Fitting a nanobody to a DUF3024 domain protein

The site on this DUF3024 domain-containing protein from Bacillales posed a mixed chemical problem. Aromatic and aliphatic side chains lay among charged residues and exposed loop backbone, so a binder had to cover nonpolar surface while leaving polar groups with hydrogen-bond partners.

Target sequence: MALDDFTKKRLGKILDAYIEAKIPEEFKEEYRILYTFRGNTITLSQEIPSYQPGQRVELPICQFRLEEGKWKIYWQDSRNRWHFVENIEPIEDFKKQLMMIEKPEHGYMWL

Starting nanobody sequence: EVQLVESGGGVVQPGGSLRLSCAASGFTSDNYADYWYRQAAGIERELIAAINVGGKILYVDSVKGRFTISRDNSENTMYLQMNSLRAEDTGLYYCARLAYNFDPDTPRPFEYSWGQGTLVTVSS

Modelled complex:
Amino acid sequence: MALDDFTKKRLGKILDAYIEAKIPEEFKEEYRILYTFRGNTITLSQEIPSYQPGQRVELPICQFRLEEGKWKIYWQDSRNRWHFVENIEPIEDFKKQLMMIEKPEHGYMWL
Amino acid sequence: EVQLVESGGGVVQPGGSLRLSCAASGFTSDNYADYWYRQAAGIERELIAAINVGGKILYVDSVKGRFTISRDNSENTMYLQMNSLRAEDTGLYYCARLAYNFDPDTPRPFEYSWGQGTLVTVSS
């Protein structure tokens, strides 16, 4: 079931605050964290330098999928397949789920 | 001070092999991703392979099956094994690291660093 515009705006504010807290202004031209909404899914991605200062490579970090009222976290393997992160319990609170990706045991998501 | 130092570049014939190394020092975070980029003459630098602490690996299509990225964590060194080399593989090869610091007491939550490059020449 797709997220409505009001919900996307609310979640966007949470994501914007998270990104602002993590990316010091002095690094904005070298590294970005971005997100996109599609249906019931939020894809969190990083952008790193590639060709020239104005061109970047986008690499997925994880997906948050809203399923039965709860946010499930998925990560992408080396063959571009998405896997549910079984040791992170799905919960309703998006902000709490967002904080789970920073735990050291989940560093494998960050490529 | 953080450093990335590439080595292992050289001149080889088509079909040959080379192994590049990227030694990392001065980094304090245990969470990072390492990258290989290459730059051919007259062409922009391009990502060719990546590996992170969890062993997630990415290759671009042009090197899949010929190049293998790996890490030796005890030596804090990343490698690129290049087999079946072609003339179009000629270029300057760079390593890079994006180190993440998830500790809230650290003033630098991430650090993106580049090496100086090592030259690979595949001459026909």

All structures and binding outcomes here were computational estimates, and none was measured. Numbering is sequential along each chain and follows no antibody scheme. Residues belong to the nanobody unless assigned to the target.

The starting nanobody met the target with its three binding loops, CDR1 to CDR3, and part of its framework. Each variant was made from the best design so far, called the parent sequence.

The variant combining Tyr100 to Leu and Phe110 to Tyr, both in CDR3, was predicted to bind about as well as the parent sequence. Leu100 kept contact with target Trp110 but lost the hydrogen bond to target Gln46. Tyr110 left target Phe27 and formed hydrogen bonds to target Tyr18 and the backbone of target Lys22. The pose shifted, and gains may have offset losses. Neither replacement was kept.

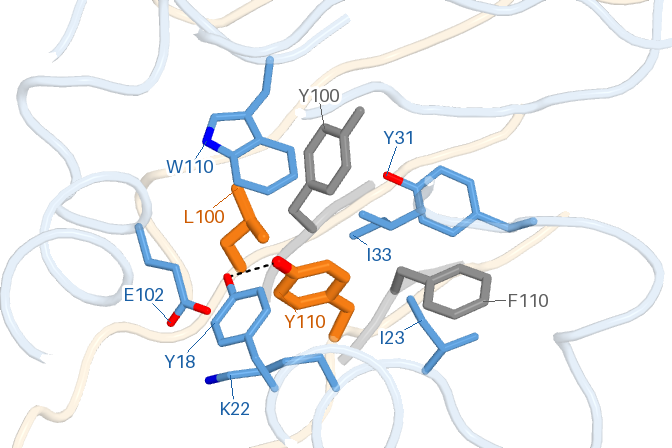
Tyr100 to Leu and Phe110 to Tyr, with old side chains gray, new ones orange, and target residues including Tyr18, Lys22 and Trp110 blue. Each close-up shows one of several predicted models, with close polar atoms joined by dashes; some don't hold up in repeat predictions, and the text doesn't count them.

Pairing Tyr100 to Val with Phe110 to Tyr weakened predicted affinity. No reliable binding arrangement emerged, so the new contacts were unknown. Only position 100 differed from the preceding variant, suggesting that short, beta-branched valine covered target Trp110 less well than leucine.

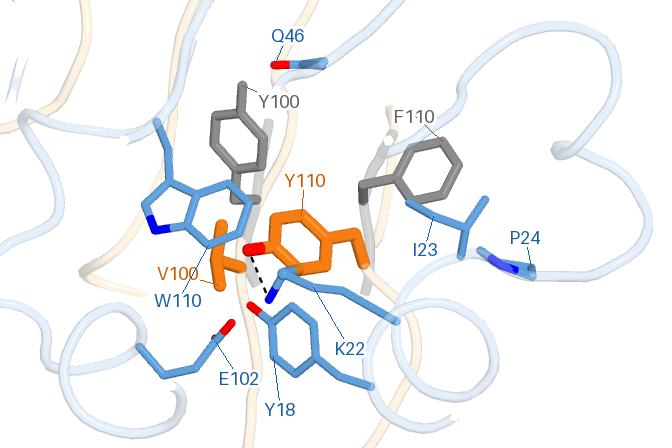
Tyr100 to Val and Phe110 to Tyr, with target Tyr18, Gln46 and Trp110.

In the model, Glu111 to Gln in CDR3 appeared to leave the nanobody worse at binding. The replacement removed a negative charge, but Glu111 had no steady target contact and the variant's placement was uncertain, so contacts did not explain the result.

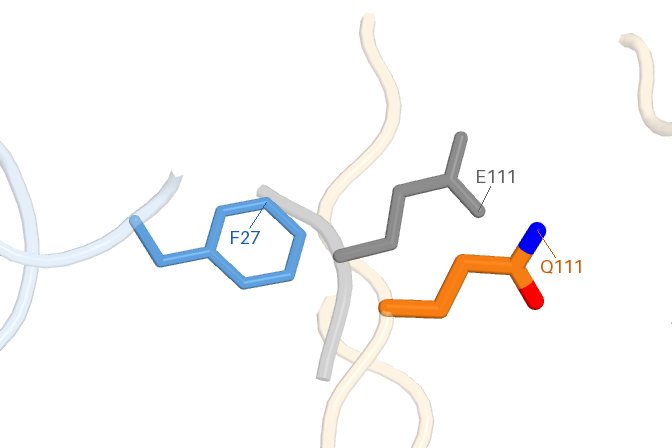
Glu111 to Gln, with target Phe27.

For Ala50 to Gln in CDR2 with Arg108 to Lys in CDR3, computed binding was lower. Ala50 had rested against target Leu111, and Arg108 against target Phe27. A larger, polar glutamine may have crowded the leucine, although the complex was uncertain and neither replacement was tested alone.

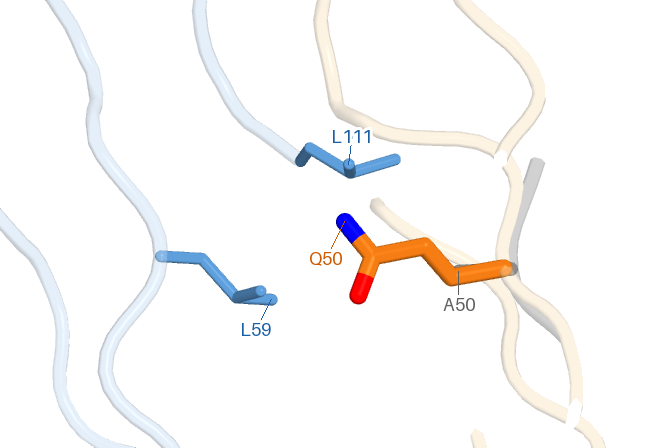
Ala50 to Gln, overlaid on the parent pose, with target Leu59 and Leu111.

With Tyr100 to Ser and Phe102 to Gly, the nanobody was predicted to rank below the parent sequence as a binder. Both CDR3 rings had lain against target Trp110. Removing them plausibly stripped away its nonpolar cover, though no dependable structure showed this.

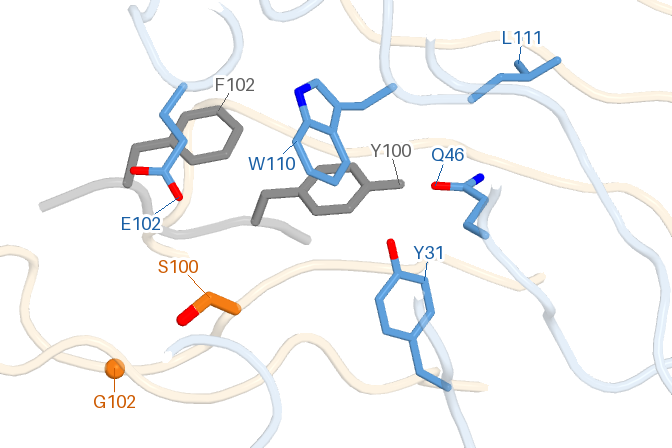
Tyr100 to Ser and Phe102 to Gly, overlaid on the parent pose, with target Gln46, Glu102 and Trp110.

Once Ile57 to Lys in CDR2 and Arg108 to His in CDR3 were made, binding was expected to increase. Position 57 kept its backbone hydrogen bond to target Ser78, which required no particular side chain. His108 gave up arginine's contact with target Phe27 and only grazed target Glu26. Elsewhere, Asn31 gained a hydrogen bond to the backbone of target Pro104 and Tyr37 met target Tyr51, while Lys56 lost some packing. The benefit may have come from this wider adjustment and could not be assigned to either replacement. Both entered the parent sequence.

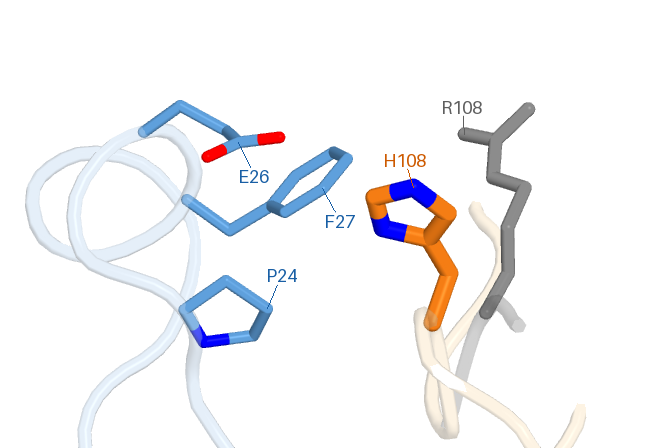
Arg108 to His, with target Pro24, Glu26 and Phe27.

The Tyr112 to Phe variant was predicted to be a far weaker binder than the new parent sequence. This CDR3 tyrosine had leaned on target Pro49, and the variant could not be placed reliably. Only a hydroxyl was removed, which suggested a role for that group that the parent's contacts did not reveal.

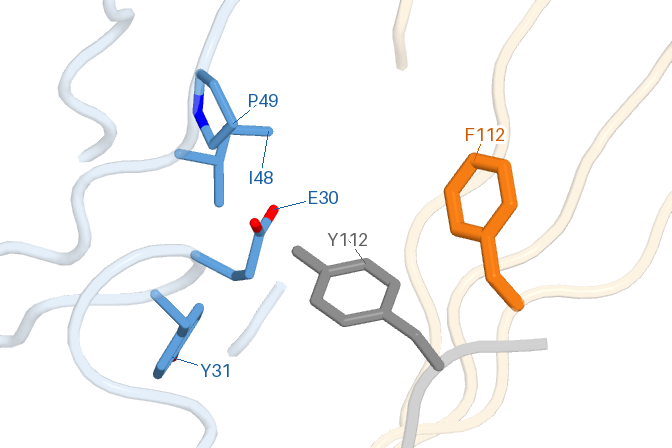
Tyr112 to Phe, with target Glu30, Tyr31, Ile48 and Pro49.

Combining Tyr100 to Ile with Tyr112 to Ser greatly weakened predicted affinity. Tyr100 had touched target Trp110 and, in this parent, hydrogen-bonded to the backbone of target Leu111. The new contacts were unresolved, but an isoleucine side chain could not make that bond, and serine offered little surface to target Pro49.

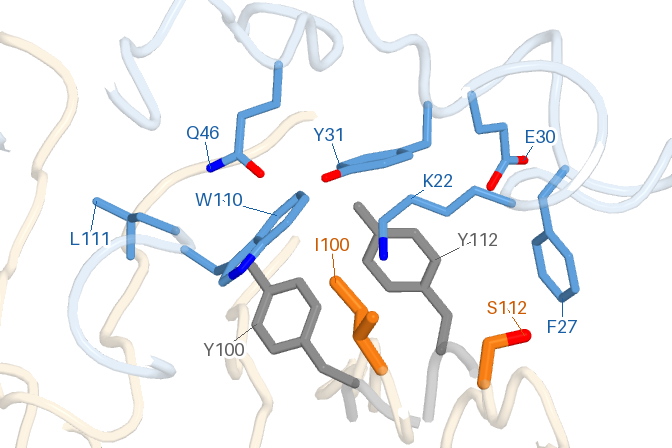
Tyr100 to Ile and Tyr112 to Ser, with target Tyr31, Gln46, Trp110 and Leu111.

As modelled, Phe102 to Pro with Phe110 to Tyr appeared to leave the nanobody much worse at binding. Phe102 had contacted target Glu102 and Trp110, while Phe110 sat among target Lys22, Ile23, Tyr31, Ile33 and Trp110. Either largely nonpolar fit could have been disturbed, and no trustworthy pose showed which.

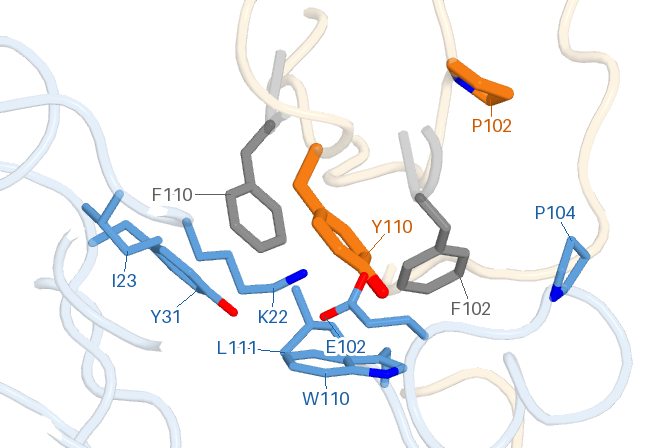
Phe102 to Pro and Phe110 to Tyr, with target Ile23, Tyr31, Glu102 and Trp110.

For Phe102 to Pro alone, computed binding was far lower. The proline therefore sufficed for a large loss without Tyr110. The geometry was uncertain, but it may have both uncovered target Trp110 and constrained the CDR3 backbone.

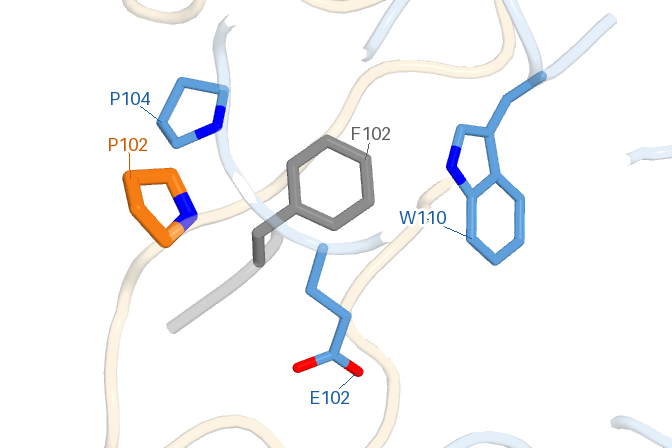
Phe102 to Pro, overlaid on the parent pose, with target Glu102, Pro104 and Trp110.

With Phe110 to Tyr and Tyr112 to Phe, predicted binding ranked far below that of the parent sequence. The pair added a hydroxyl to the ring that had faced target Tyr31 and removed one from the ring beside target Pro49. No convincing complex emerged. Because Phe112 alone had been very costly, Tyr110 could not be judged.

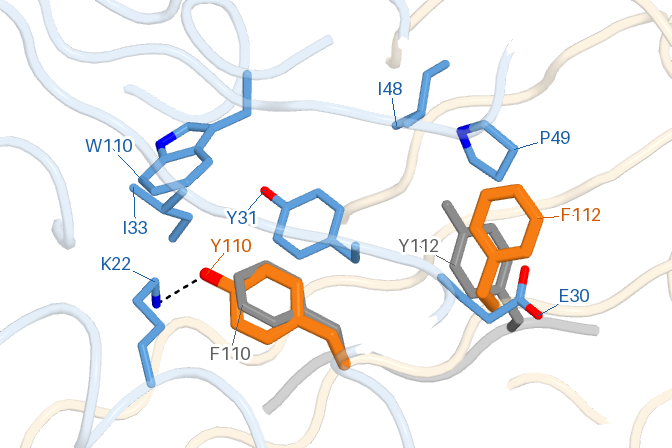
Phe110 to Tyr and Tyr112 to Phe, with target Tyr31, Pro49 and Trp110.

Once Phe102 to Val and His108 to Arg were introduced, binding was expected to fall sharply. Valine was nonpolar but probably too short to replace the ring against target Trp110. The pose was unsettled, however, and the restored arginine might also have contributed.

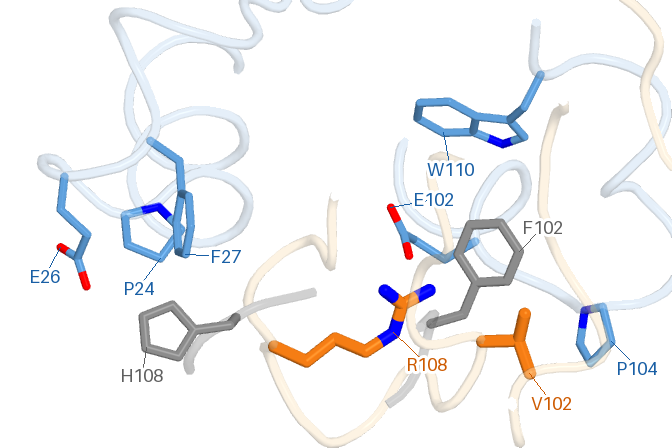
Phe102 to Val and His108 to Arg, with target Glu26, Phe27, Glu102 and Trp110.

The variant carrying Asn52 to Asp in CDR2 and Tyr112 to Lys was predicted to be a much weaker binder. Asn52 had hydrogen-bonded to the backbone of target Tyr108 and Trp110. Aspartate lacked its amide donor, and lysine put a flexible, charged chain where a ring had met target Pro49. Without a reliable structure, either explanation remained possible.

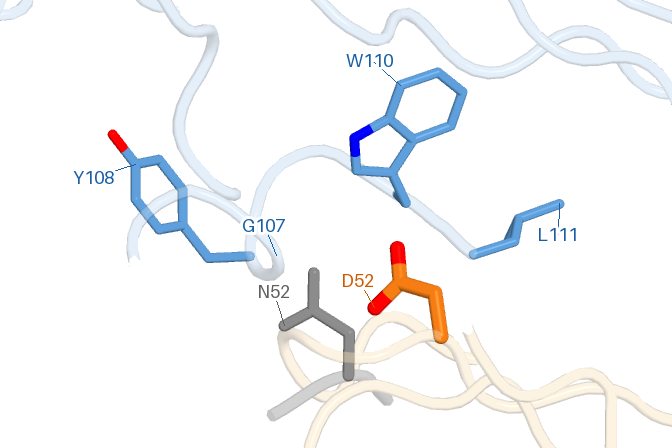
Asn52 to Asp, with target Gly107, Tyr108, Trp110 and Leu111.

Changing Leu98 to Phe in CDR3 severely weakened predicted affinity. Leucine had fitted against target Tyr31. The new contacts could not be established, but the larger, rigid ring may have lacked room there.

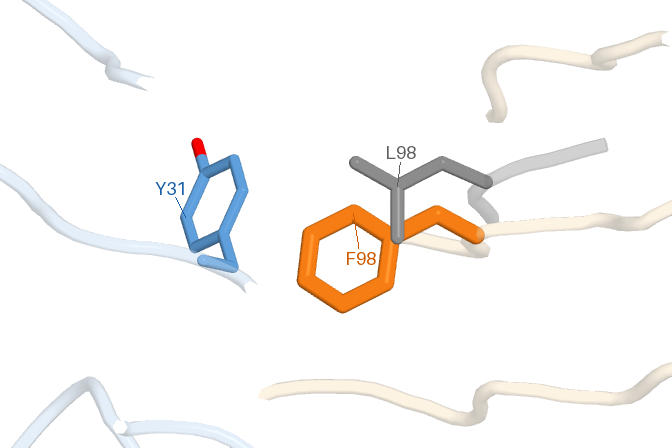
Leu98 to Phe, with target Tyr31.

In the model, Phe102 to Gly with His108 to Arg appeared to make binding far worse. Glycine left no side chain to meet target Glu102 and Trp110, and may have loosened the loop. The placement was doubtful, and the arginine's share again could not be separated.

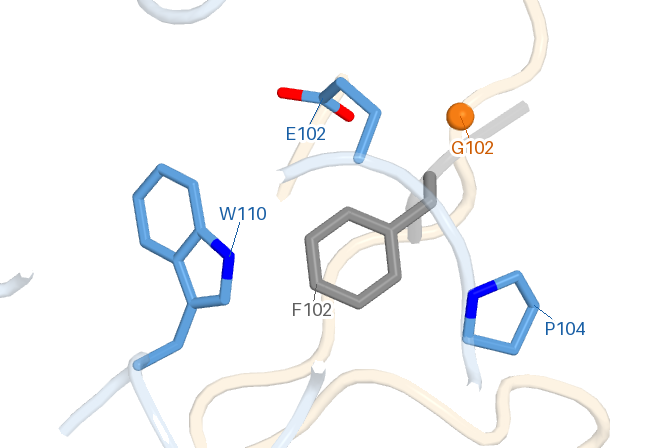
Phe102 to Gly, with target Glu102, Pro104 and Trp110.

For Leu58 to Met in CDR2, computed binding was higher. Leucine had touched target Leu59, whereas methionine reached target Val57 as well. Its longer, unbranched chain probably followed this aliphatic surface better. Nearby, Lys56 gained a hydrogen bond to the backbone of target Pro60. Met58 joined the parent sequence.

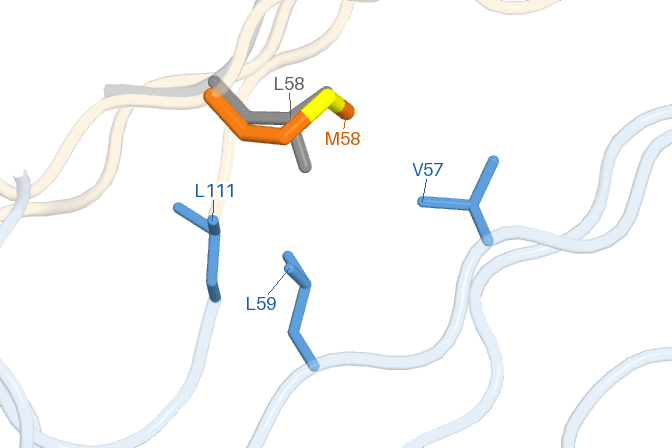
Leu58 to Met, with target Val57, Leu59 and Leu111.

With Gly55 to Thr in CDR2 and Phe110 to Met in CDR3, predicted binding ranked far above that of the parent sequence. Gly55 had only brushed target Ser78, whereas Thr55 hydrogen-bonded to it through its backbone. Met110 kept contact with target Lys22 and Tyr31, exchanged target Ile23 for target Trp110, and made a backbone-to-backbone hydrogen bond with that lysine. New hydrogen bonds involving backbone also joined Lys56 to target Met109, Tyr100 to target Lys22, and Asp103 to target Glu102, although Tyr100 lost its bond to target Gln46. The loops may have settled more closely, but neither replacement could be credited alone. Both were kept.

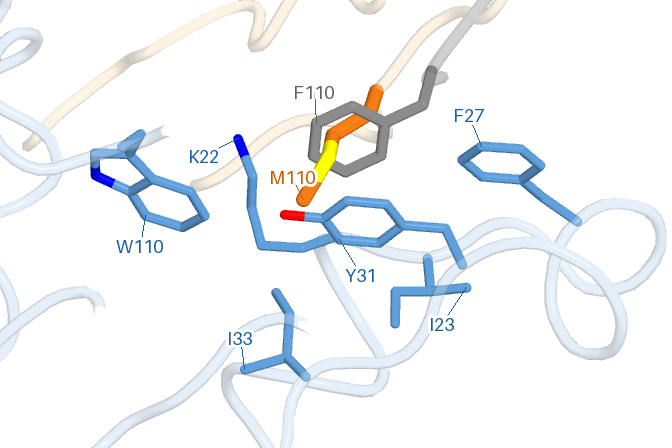
Phe110 to Met, with target Lys22, Ile23, Tyr31 and Trp110.

The best design thus carried Thr55, Lys57, Met58, His108 and Met110. Its interface was modelled with confidence, and it was predicted to bind far better than the starting nanobody.

Final sequence: EVQLVESGGGVVQPGGSLRLSCAASGFTSDNYADYWYRQAAGIERELIAAINVGTKKMYVDSVKGRFTISRDNSENTMYLQMNSLRAEDTGLYYCARLAYNFDPDTPHPMEYSWGQGTLVTVSS

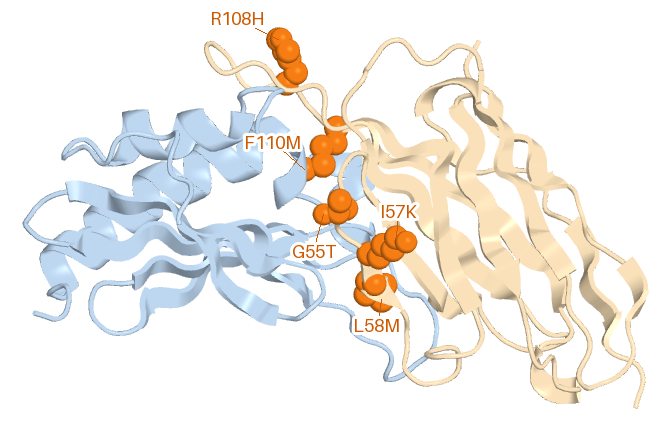
The final complex, with the target pale blue, the nanobody pale orange and side chains changed from the start as orange spheres.

Overall, the predictions favored a binder that surrounded target Trp110 and Leu111, using rings at positions 100 and 102, an amide at 52 and a small side chain at 50, although most of this evidence came from paired replacements. They favored tyrosine, with its hydroxyl, at 112 beside target Pro49, and leucine at 98 against target Tyr31. Flexible, nonpolar methionine suited 58 and, together with Thr55, suited 110, while Lys57 and His108 were favored as a pair. Tyr35, Tyr37 and framework residues 44 to 47 also carried the interface but were never varied. The predictions argued against shrinking 102 or making it proline, enlarging 98 to phenylalanine, neutralizing Glu111 with glutamine, and replacing Tyr112.